# Editing a minibinder against a copper amine oxidase N-terminal domain-containing protein

The target is a copper amine oxidase N-terminal domain-containing protein from Paenibacillaceae.

Target sequence: MKLDSTSAAVDEQAYTLEVAPFTLEGRTMVPIRFIGEALGAKVDWNAEARRVTLTKDDIKIELVIDQKDAYVNGALHVLDSPAVIREGITLVPVRFVSESMKMKVFFDDGEIVITDAKEQTGK

Starting binder: QSFFGFTREELIRIARRVRRENIAIAYRRRIPLKDGREGWLFLLIAPDPESDKDDGAYFIAFIRPIN

This is the structural model for those sequences.
Amino acid sequence: MKLDSTSAAVDEQAYTLEVAPFTLEGRTMVPIRFIGEALGAKVDWNAEARRVTLTKDDIKIELVIDQKDAYVNGALHVLDSPAVIREGITLVPVRFVSESMKMKVFFDDGEIVITDAKEQTGK
Amino acid sequence: QSFFGFTREELIRIARRVRRENIAIAYRRRIPLKDGREGWLFLLIAPDPESDKDDGAYFIAFIRPIN
Repeated sequence: MKLDSTSAAVDEQAYTLEVAPFTLEGRTMVPIRFIGEALGAKVDWNAEARRVTLTKDDIKIELVIDQKDAYVNGALHVLDSPAVIREGITLVPVRFVSESMKMKVFFDDGEIVITDAKEQTGK
Repeated sequence: QSFFGFTREELIRIARRVRRENIAIAYRRRIPLKDGREGWLFLLIAPDPESDKDDGAYFIAFIRPIN
């Protein structure tokens, strides 16, 4: 039986994504909704420019769909894989976005762990 | 045994589901950090296209402090 209002709340949320992460030109692509929530970043969409903007603290990332030029606080970065739209869902390169937001990215054989740099657990 | 509050058995069941249904599942969960603070775990579990196993999945975990 799942706990109810008479027990300590379980702060867990889950949702299903119709488009799974995939690899594009050697880069893992994840849905923007997931990474925005995971980073605690504000996600803004400009339909005219087809631009996604992620903002957290003093860091601003700008990605344009199907373009490899990305901007981090106005500085140009050339991506291996652009942000794309698949089945109406925007996907972005997980490593680039995470590292631009000062996260540490650990990759090991089908497992990607991304942590705050100050929460570094070693390795 | 546990991977941030998930048992191995839970992860296998989720992995089989995401492969069977060809979906991804995202979780947000409070977890204890090693220094005793609470943190957020954001876990994405998806089919591993390079695996033939019925539980072949990969995991993307974001871990950050709540404050």

All structures and outcomes here come from computed predictions, not measurements.

## Mutant 1: F59L, I60M, R64S

Problem: How do F59L, I60M and R64S rate as changes to predicted binding?

Solution: Harmful, most likely. In the starting binder's third strand, Phe59 pairs with the target backbone, Ile60 rests against target Ile112, and Arg64 hydrogen-bonds to the backbone of target Glu37 and Ala38. The mutant cannot be placed reliably, and the responsible edit is unknown. The start remains the working design.

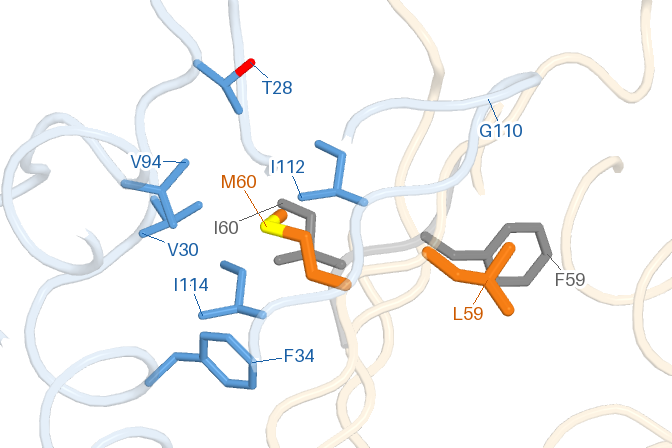
I60M and F59L near target Phe34, Gly110 and Ile112, with old side chains gray, new ones orange and target residues blue. The close-ups each come from a single predicted structure, whose polar contacts are dashed; the text follows the consensus of the predictions, so the two can differ.

## Mutant 2: R29F

Problem: The budget covers only mutants predicted to bind better. Does R29F qualify?

Solution: It doesn't; predicted binding is flat. This first-strand position trades a salt bridge with target Glu12 for nonpolar contact with target Val10, apparently an even exchange. The edit is not kept.

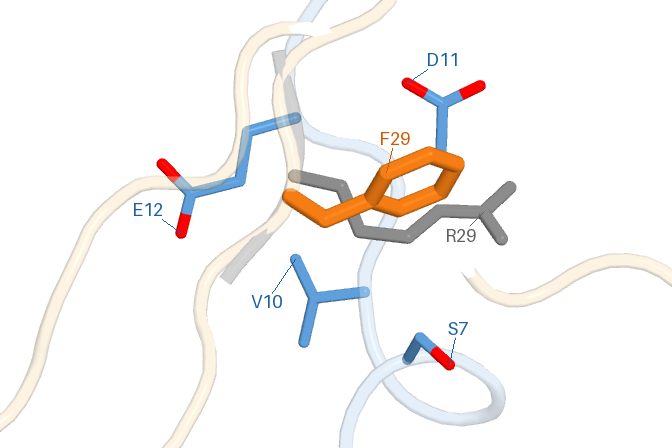
R29F near target Val10 and Glu12.

## Mutant 3: R28E

Problem: Does R28E sacrifice predicted binding strength?

Solution: Yes, predicted strength falls. First-strand Arg28 forms a salt bridge with target Asp11 and lies along target Gln13. The mutant's placement is uncertain, but glutamate would plausibly repel Asp11. The working design stands.

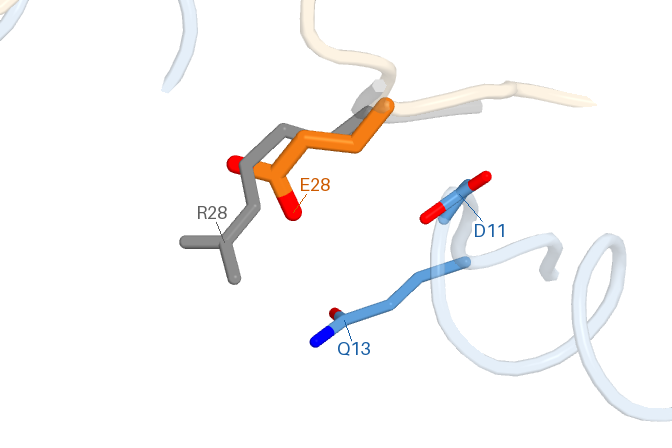
R28E near target Asp11 and Gln13.

## Mutant 4: I25V, L43W, I63Y

Problem: Gain, loss or no change from I25V, L43W and I63Y?

Solution: A predicted loss, so none is kept. Binder strand positions 25 and 43 only graze the target, before and after. Third-strand Tyr63 adds contact with target Val113 but lacks isoleucine's backbone hydrogen bond to target Asp116. Shorter strand pairing may contribute, though no edit is isolated.

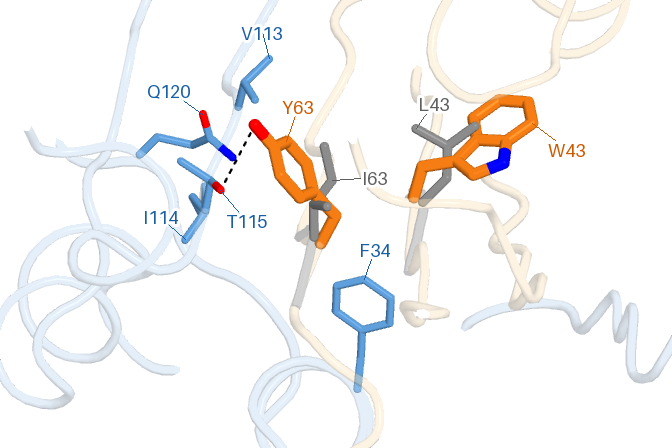
I63Y and L43W near target Phe34, Val113 and Thr115.

## Mutant 5: R28Y, R29H, F62W

Problem: How should R28Y, R29H and F62W be rated?

Solution: Very harmful, the model predicts, and it finds no dependable arrangement. The edits remove arginines that pair with target Asp11 and Glu12, and enlarge third-strand Phe62, which nestles among target Phe34, Ile35, Ala38 and Leu39. Lost charge or crowding could be responsible. All are dropped.

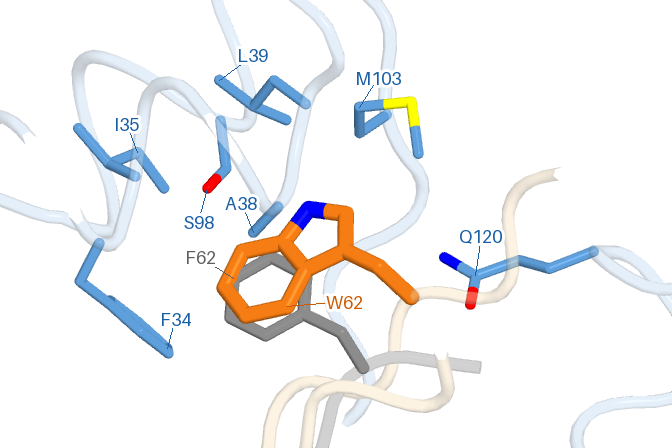
F62W near target Phe34, Ile35, Ala38 and Leu39.

## Mutant 6: R29E, W40Y, I60L

Problem: Do R29E, W40Y and I60L merit a budget reserved for predicted improvements?

Solution: They don't; predicted binding goes down. Binder Arg29, second-strand Trp40 and Ile60 contact target Glu12, Asp11 and Ile112, respectively. Another acid near that acidic loop may be unwelcome, but without a trustworthy model of the mutant, this is conjecture. Nothing carries forward.

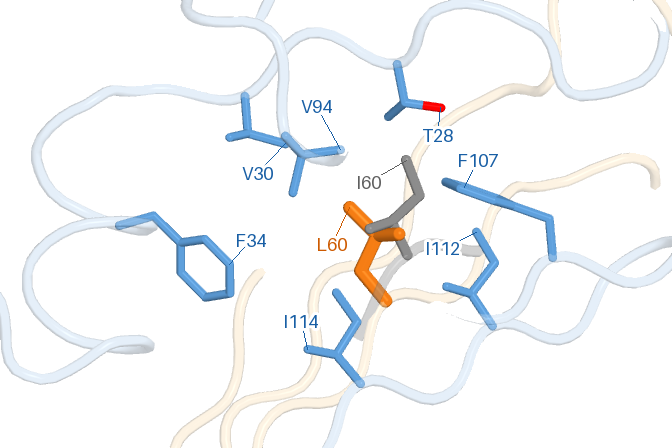
I60L near target Val30, Phe34 and Ile112.

## Mutant 7: F3Y, F4Y, F59I

Problem: Do F3Y, F4Y and F59I cost binding strength?

Solution: No, predicted strength improves, and this becomes the working design. In the binder's N-terminal loop, position 3 lets go of target Glu111, while previously unengaged position 4 leans against it and hydrogen-bonds to it. Ile59 preserves backbone pairing with target Gly110 and Ile112, and binder Tyr58 gains contact with Ile112. Tyr4's hydroxyl suits a carboxylate, but the edits share the credit.

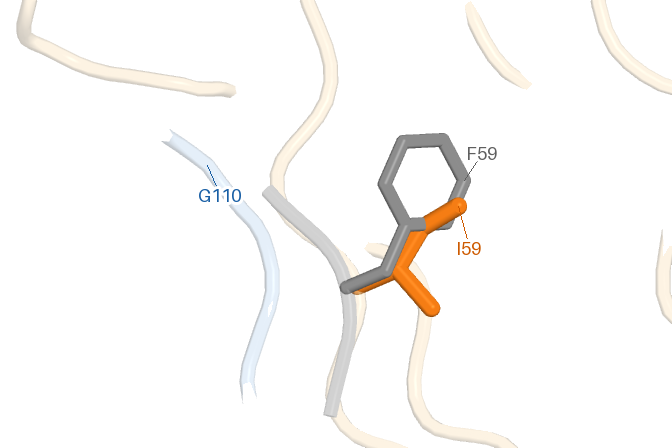
F59I near target Gly110.

## Mutant 8: R29Y, L43A, I59V

Problem: Gain, loss or no change from R29Y, L43A and I59V?

Solution: A predicted loss. Binder Tyr29 gives up the salt bridge to target Glu12 and only brushes target Ala9 and Val10. Ala43 stays peripheral and Val59 keeps its backbone pairing, but binder Tyr58 loses target Ile112. Reduced packing may matter; the working design is unchanged.

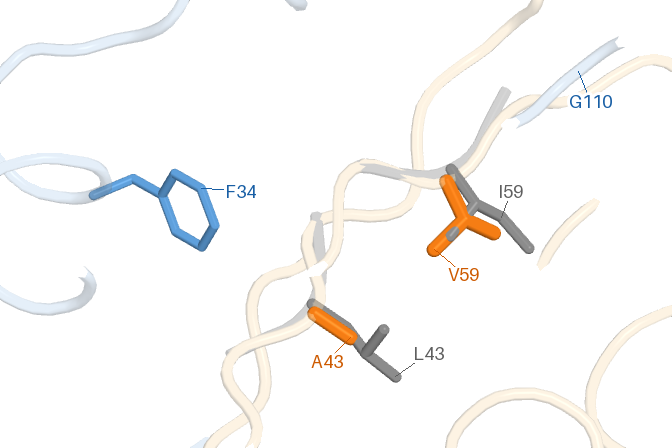
I59V and L43A near target Gly110 and Phe34.

## Mutant 9: R64Q

Problem: Rate R64Q as a modification to binding.

Solution: Harmful, most likely, so arginine stays. Binder Arg64 hydrogen-bonds to the backbone of target Glu37 and Ala38, at a helix end, and touches target Leu39. Glutamine keeps the Ala38 bond but otherwise contacts only target Met103. Arginine's reach and helix capping seem to outweigh repulsion from nearby target Lys56.

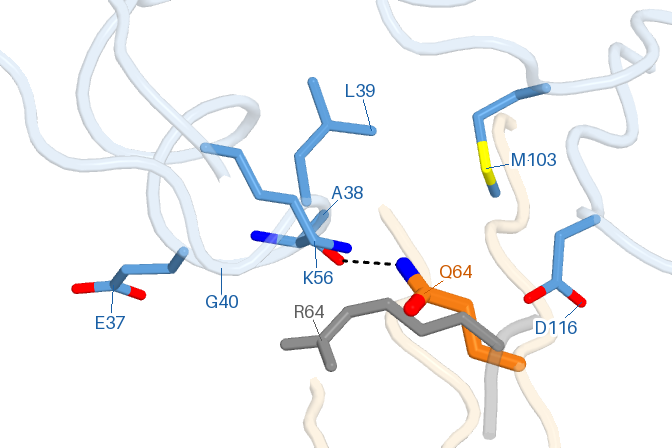
R64Q near target Glu37, Ala38, Lys56 and Met103.

## Mutant 10: Y58L

Problem: Only predicted improvements get funded. Does Y58L qualify?

Solution: It qualifies; predicted binding goes up, and Leu58 joins the working design. This third-strand position keeps contact with target Gly110 and Ile112 while releasing target Thr28. A compact aliphatic side chain may fit better here, though the contacts alone don't explain the gain.

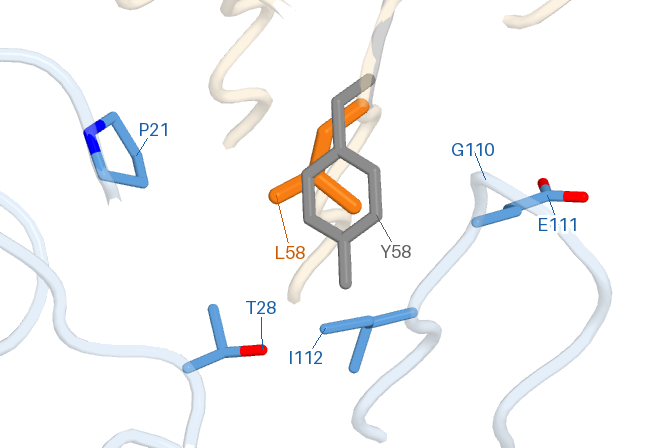
Y58L near target Thr28, Gly110 and Ile112.

## Mutant 11: R28L

Problem: Does R28L sacrifice binding strength?

Solution: Yes, predicted strength drops, so Arg28 stays. Leucine retains backbone pairing with target Gln13 but loses the packing against it. Arginine's salt bridge to target Asp11 is absent from this working model, so length may matter as well as charge.

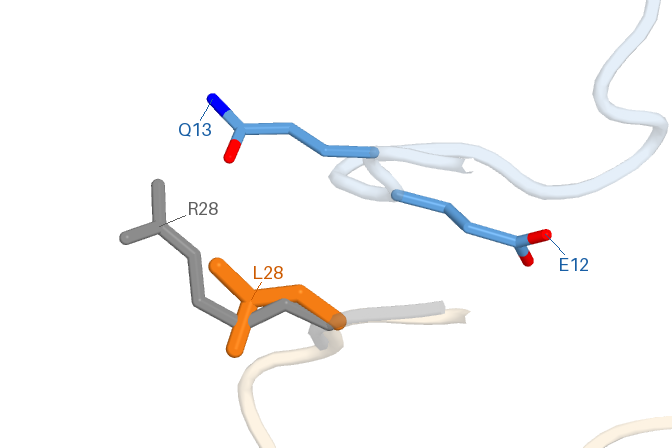
R28L near target Glu12 and Gln13.

## Mutant 12: A46L

Problem: Gain, loss or no change from A46L?

Solution: A predicted loss, and alanine is retained. Second-strand Ala46 sits against target Pro21, whereas leucine finds no stable contact. Binder Ala24 also loses target Ala20, and binder Arg28 loses its backbone bond to target Gln13, suggesting that extra bulk shifts the sheet.

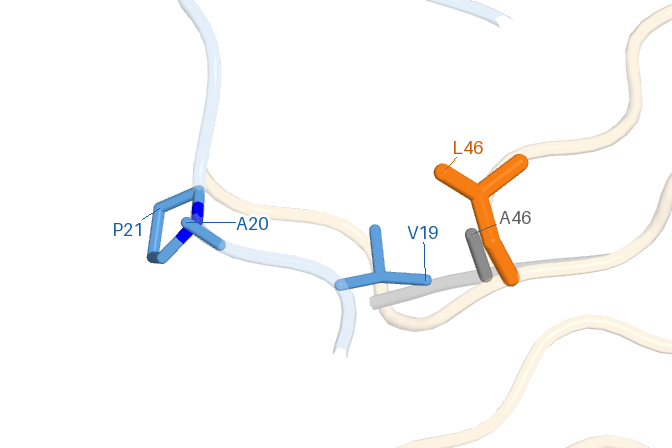
A46L near target Ala20 and Pro21.

## Mutant 13: L44F, P47Y, R64V

Problem: How do L44F, P47Y and R64V rate?

Solution: Very harmful in prediction, with no credible placement. In the second strand, Leu44 fits against target Pro21 and Phe34, and Pro47 skims target Ala20. Larger rings could crowd this region, while binder Val64 cannot supply arginine's side-chain hydrogen bonds. These effects are inseparable, and the mutant is dropped.

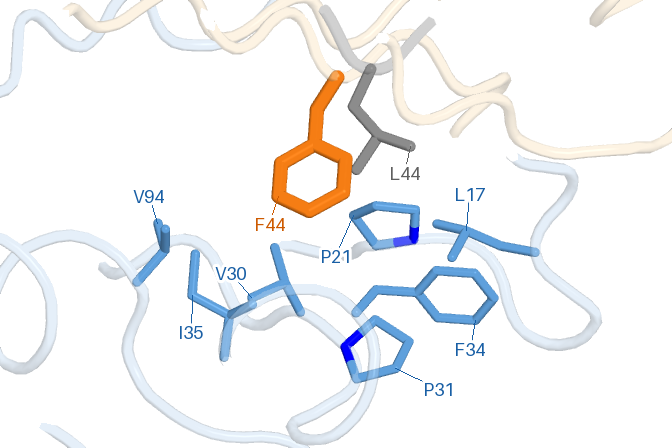
L44F near target Pro21, Val30 and Phe34.

## Mutant 14: R29F, K53S, F62L

Problem: Do R29F, K53S and F62L qualify for an improvements-only budget?

Solution: They qualify; predicted binding rises, and all enter the working design. Binder position 29 shifts from target Asp11 to Glu12, while loop position 53 stays unengaged. Leu62 keeps target Ala38, Leu39 and Ile114, exchanging Phe34, Ile35 and Val94 for Met103. R29F was neutral earlier, which hints at a better fit for Leu62 without isolating it.

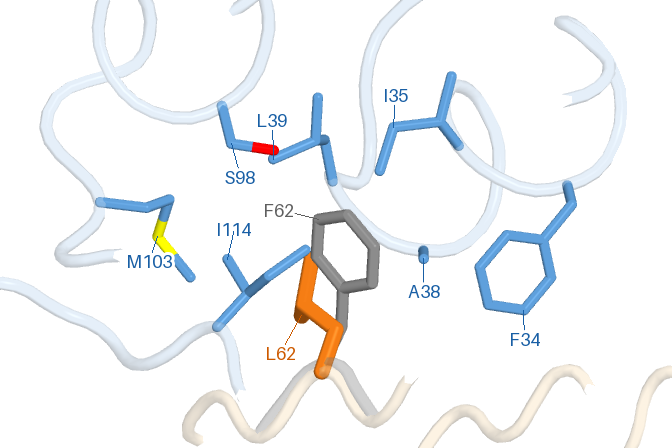
F62L near target Ala38, Leu39, Met103 and Ile114.

## Mutant 15: R28K, D48S, I59E

Problem: Do R28K, D48S and I59E sacrifice strength?

Solution: Yes, predicted strength falls sharply, and the mutant's position is unresolved. Binder Arg28 bridges to target Asp11, loop residue Asp48 grazes target Gly110, and Ile59 pairs with the target backbone. Shorter lysine, or an acid near target Glu111, could hurt. None is kept.

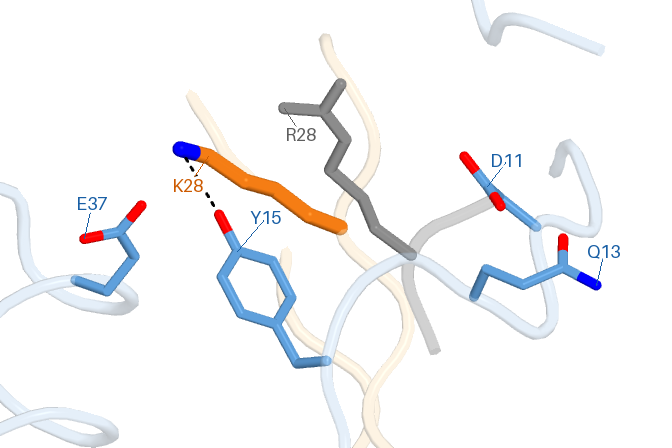
R28K near target Asp11 and Gln13.

## Mutant 16: Y4F, A24G, F29N

Problem: Gain, loss or no change from Y4F, A24G and F29N?

Solution: A predicted loss. Binder Phe4 still touches target Glu111 but cannot hydrogen-bond to it. First-strand Gly24 keeps backbone pairing with target Leu17 but loses target Ala20, and Asn29 nearly leaves target Glu12. Each loss could contribute, and the working design stands.

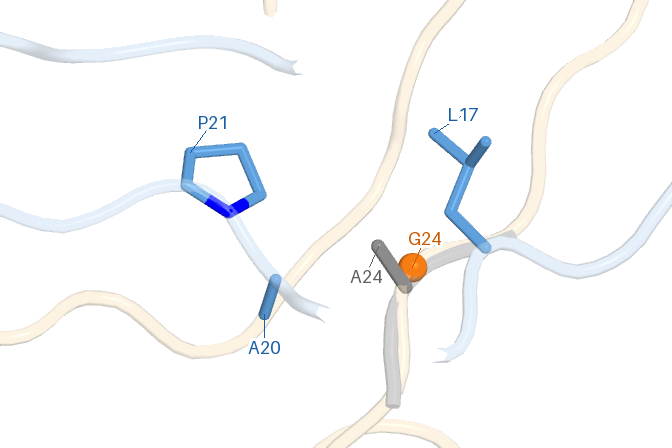
A24G near target Leu17 and Ala20.

## Mutant 17: F29Y, F42I, R64T

Problem: Rate F29Y, F42I and R64T as modifications to binding.

Solution: Very harmful, most likely, with no reliable modelled complex. Binder Phe29 touches target Glu12, second-strand Phe42 covers target Phe34, Glu37 and Ala38, and Arg64 caps that helix. Shrinking the latter two may loosen the hold on the helix, though neither is isolated. All are discarded.

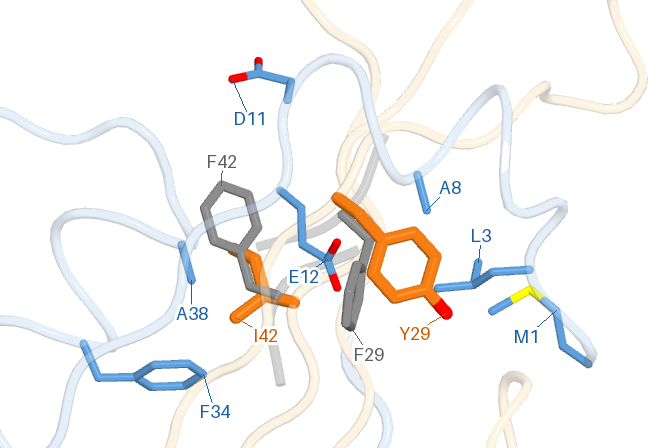
F29Y and F42I, laid onto the earlier design's pose, near target Glu12, Phe34 and Ala38.

## Mutant 18: I59F

Problem: Does I59F earn funding as a predicted improvement?

Solution: It doesn't; predicted binding is flat, so Ile59 stays. Backbone pairing with target Gly110 and Ile112 persists, and binder Ile60 gains contact with target Pro21. Position 59 seems to work mainly through its backbone, accepting either hydrophobic side chain.

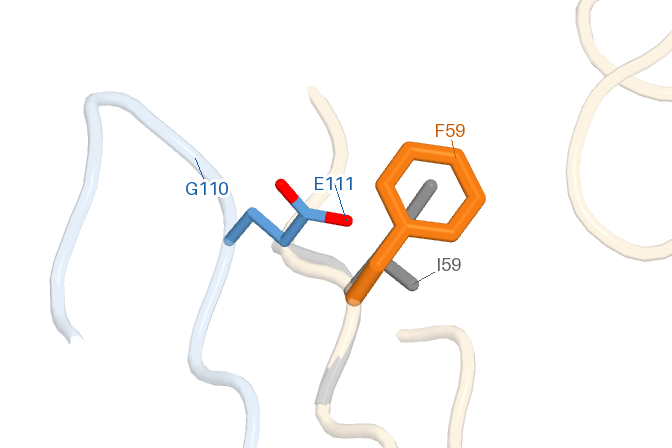
I59F near target Gly110 and Glu111.

## Mutant 19: Y4V

Problem: Does Y4V sacrifice binding strength?

Solution: Yes, predicted strength declines, and tyrosine stays. Valine loses both packing and hydrogen bonding with target Glu111, merely brushing target Ser7. This lone edit suggests that tyrosine's reach, hydroxyl or both matter.

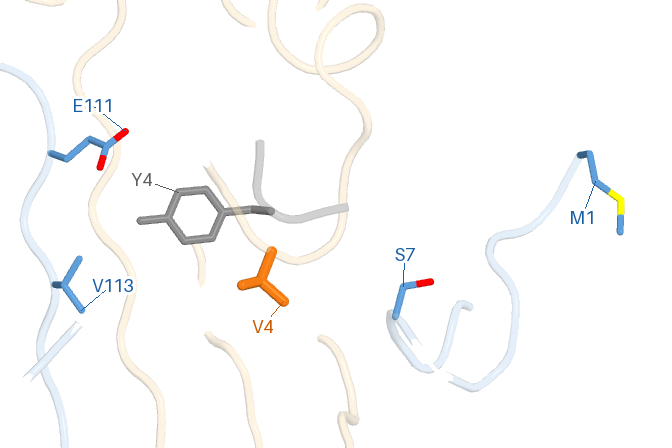
Y4V near target Ser7 and Glu111.

## What this target wants from a binder

The best design is mutant 14, carrying F3Y, F4Y, R29F, K53S, Y58L, F59I and F62L. Its modelled interface is confident and rates far above the start.

Final binder: QSYYGFTREELIRIARRVRRENIAIAYRFRIPLKDGREGWLFLLIAPDPESDSDDGALIIALIRPIN

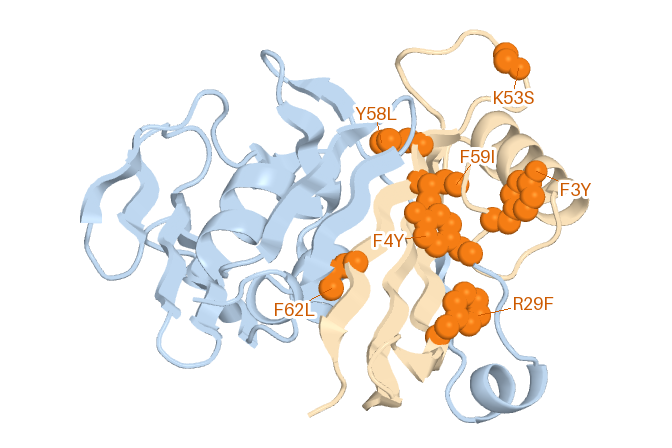
The final complex, with the target pale blue, the binder pale orange and changed side chains as orange spheres.

The predictions favor backbone pairing along two target strands: binder positions 24, 26 and 28 with target Gln13 to Leu17, and 59, 61 and 63 with target Gly110 to Ile114. Between them, hydrophobic binder residues Phe42, Leu44 and Leu62 cover the target helix spanning Phe34 to Leu39, although their individual contributions are not isolated.

Single edits support binder Tyr4 beside target Glu111, Arg28 beside Asp11 and Gln13, small Ala46 against Pro21, Leu58 against Ile112, and Arg64 at the helix end. Positions 29 and 59 tolerate some variety. The predictions argue against an acid or leucine at 28, added bulk at 46, and shorter side chains at 4 and 64.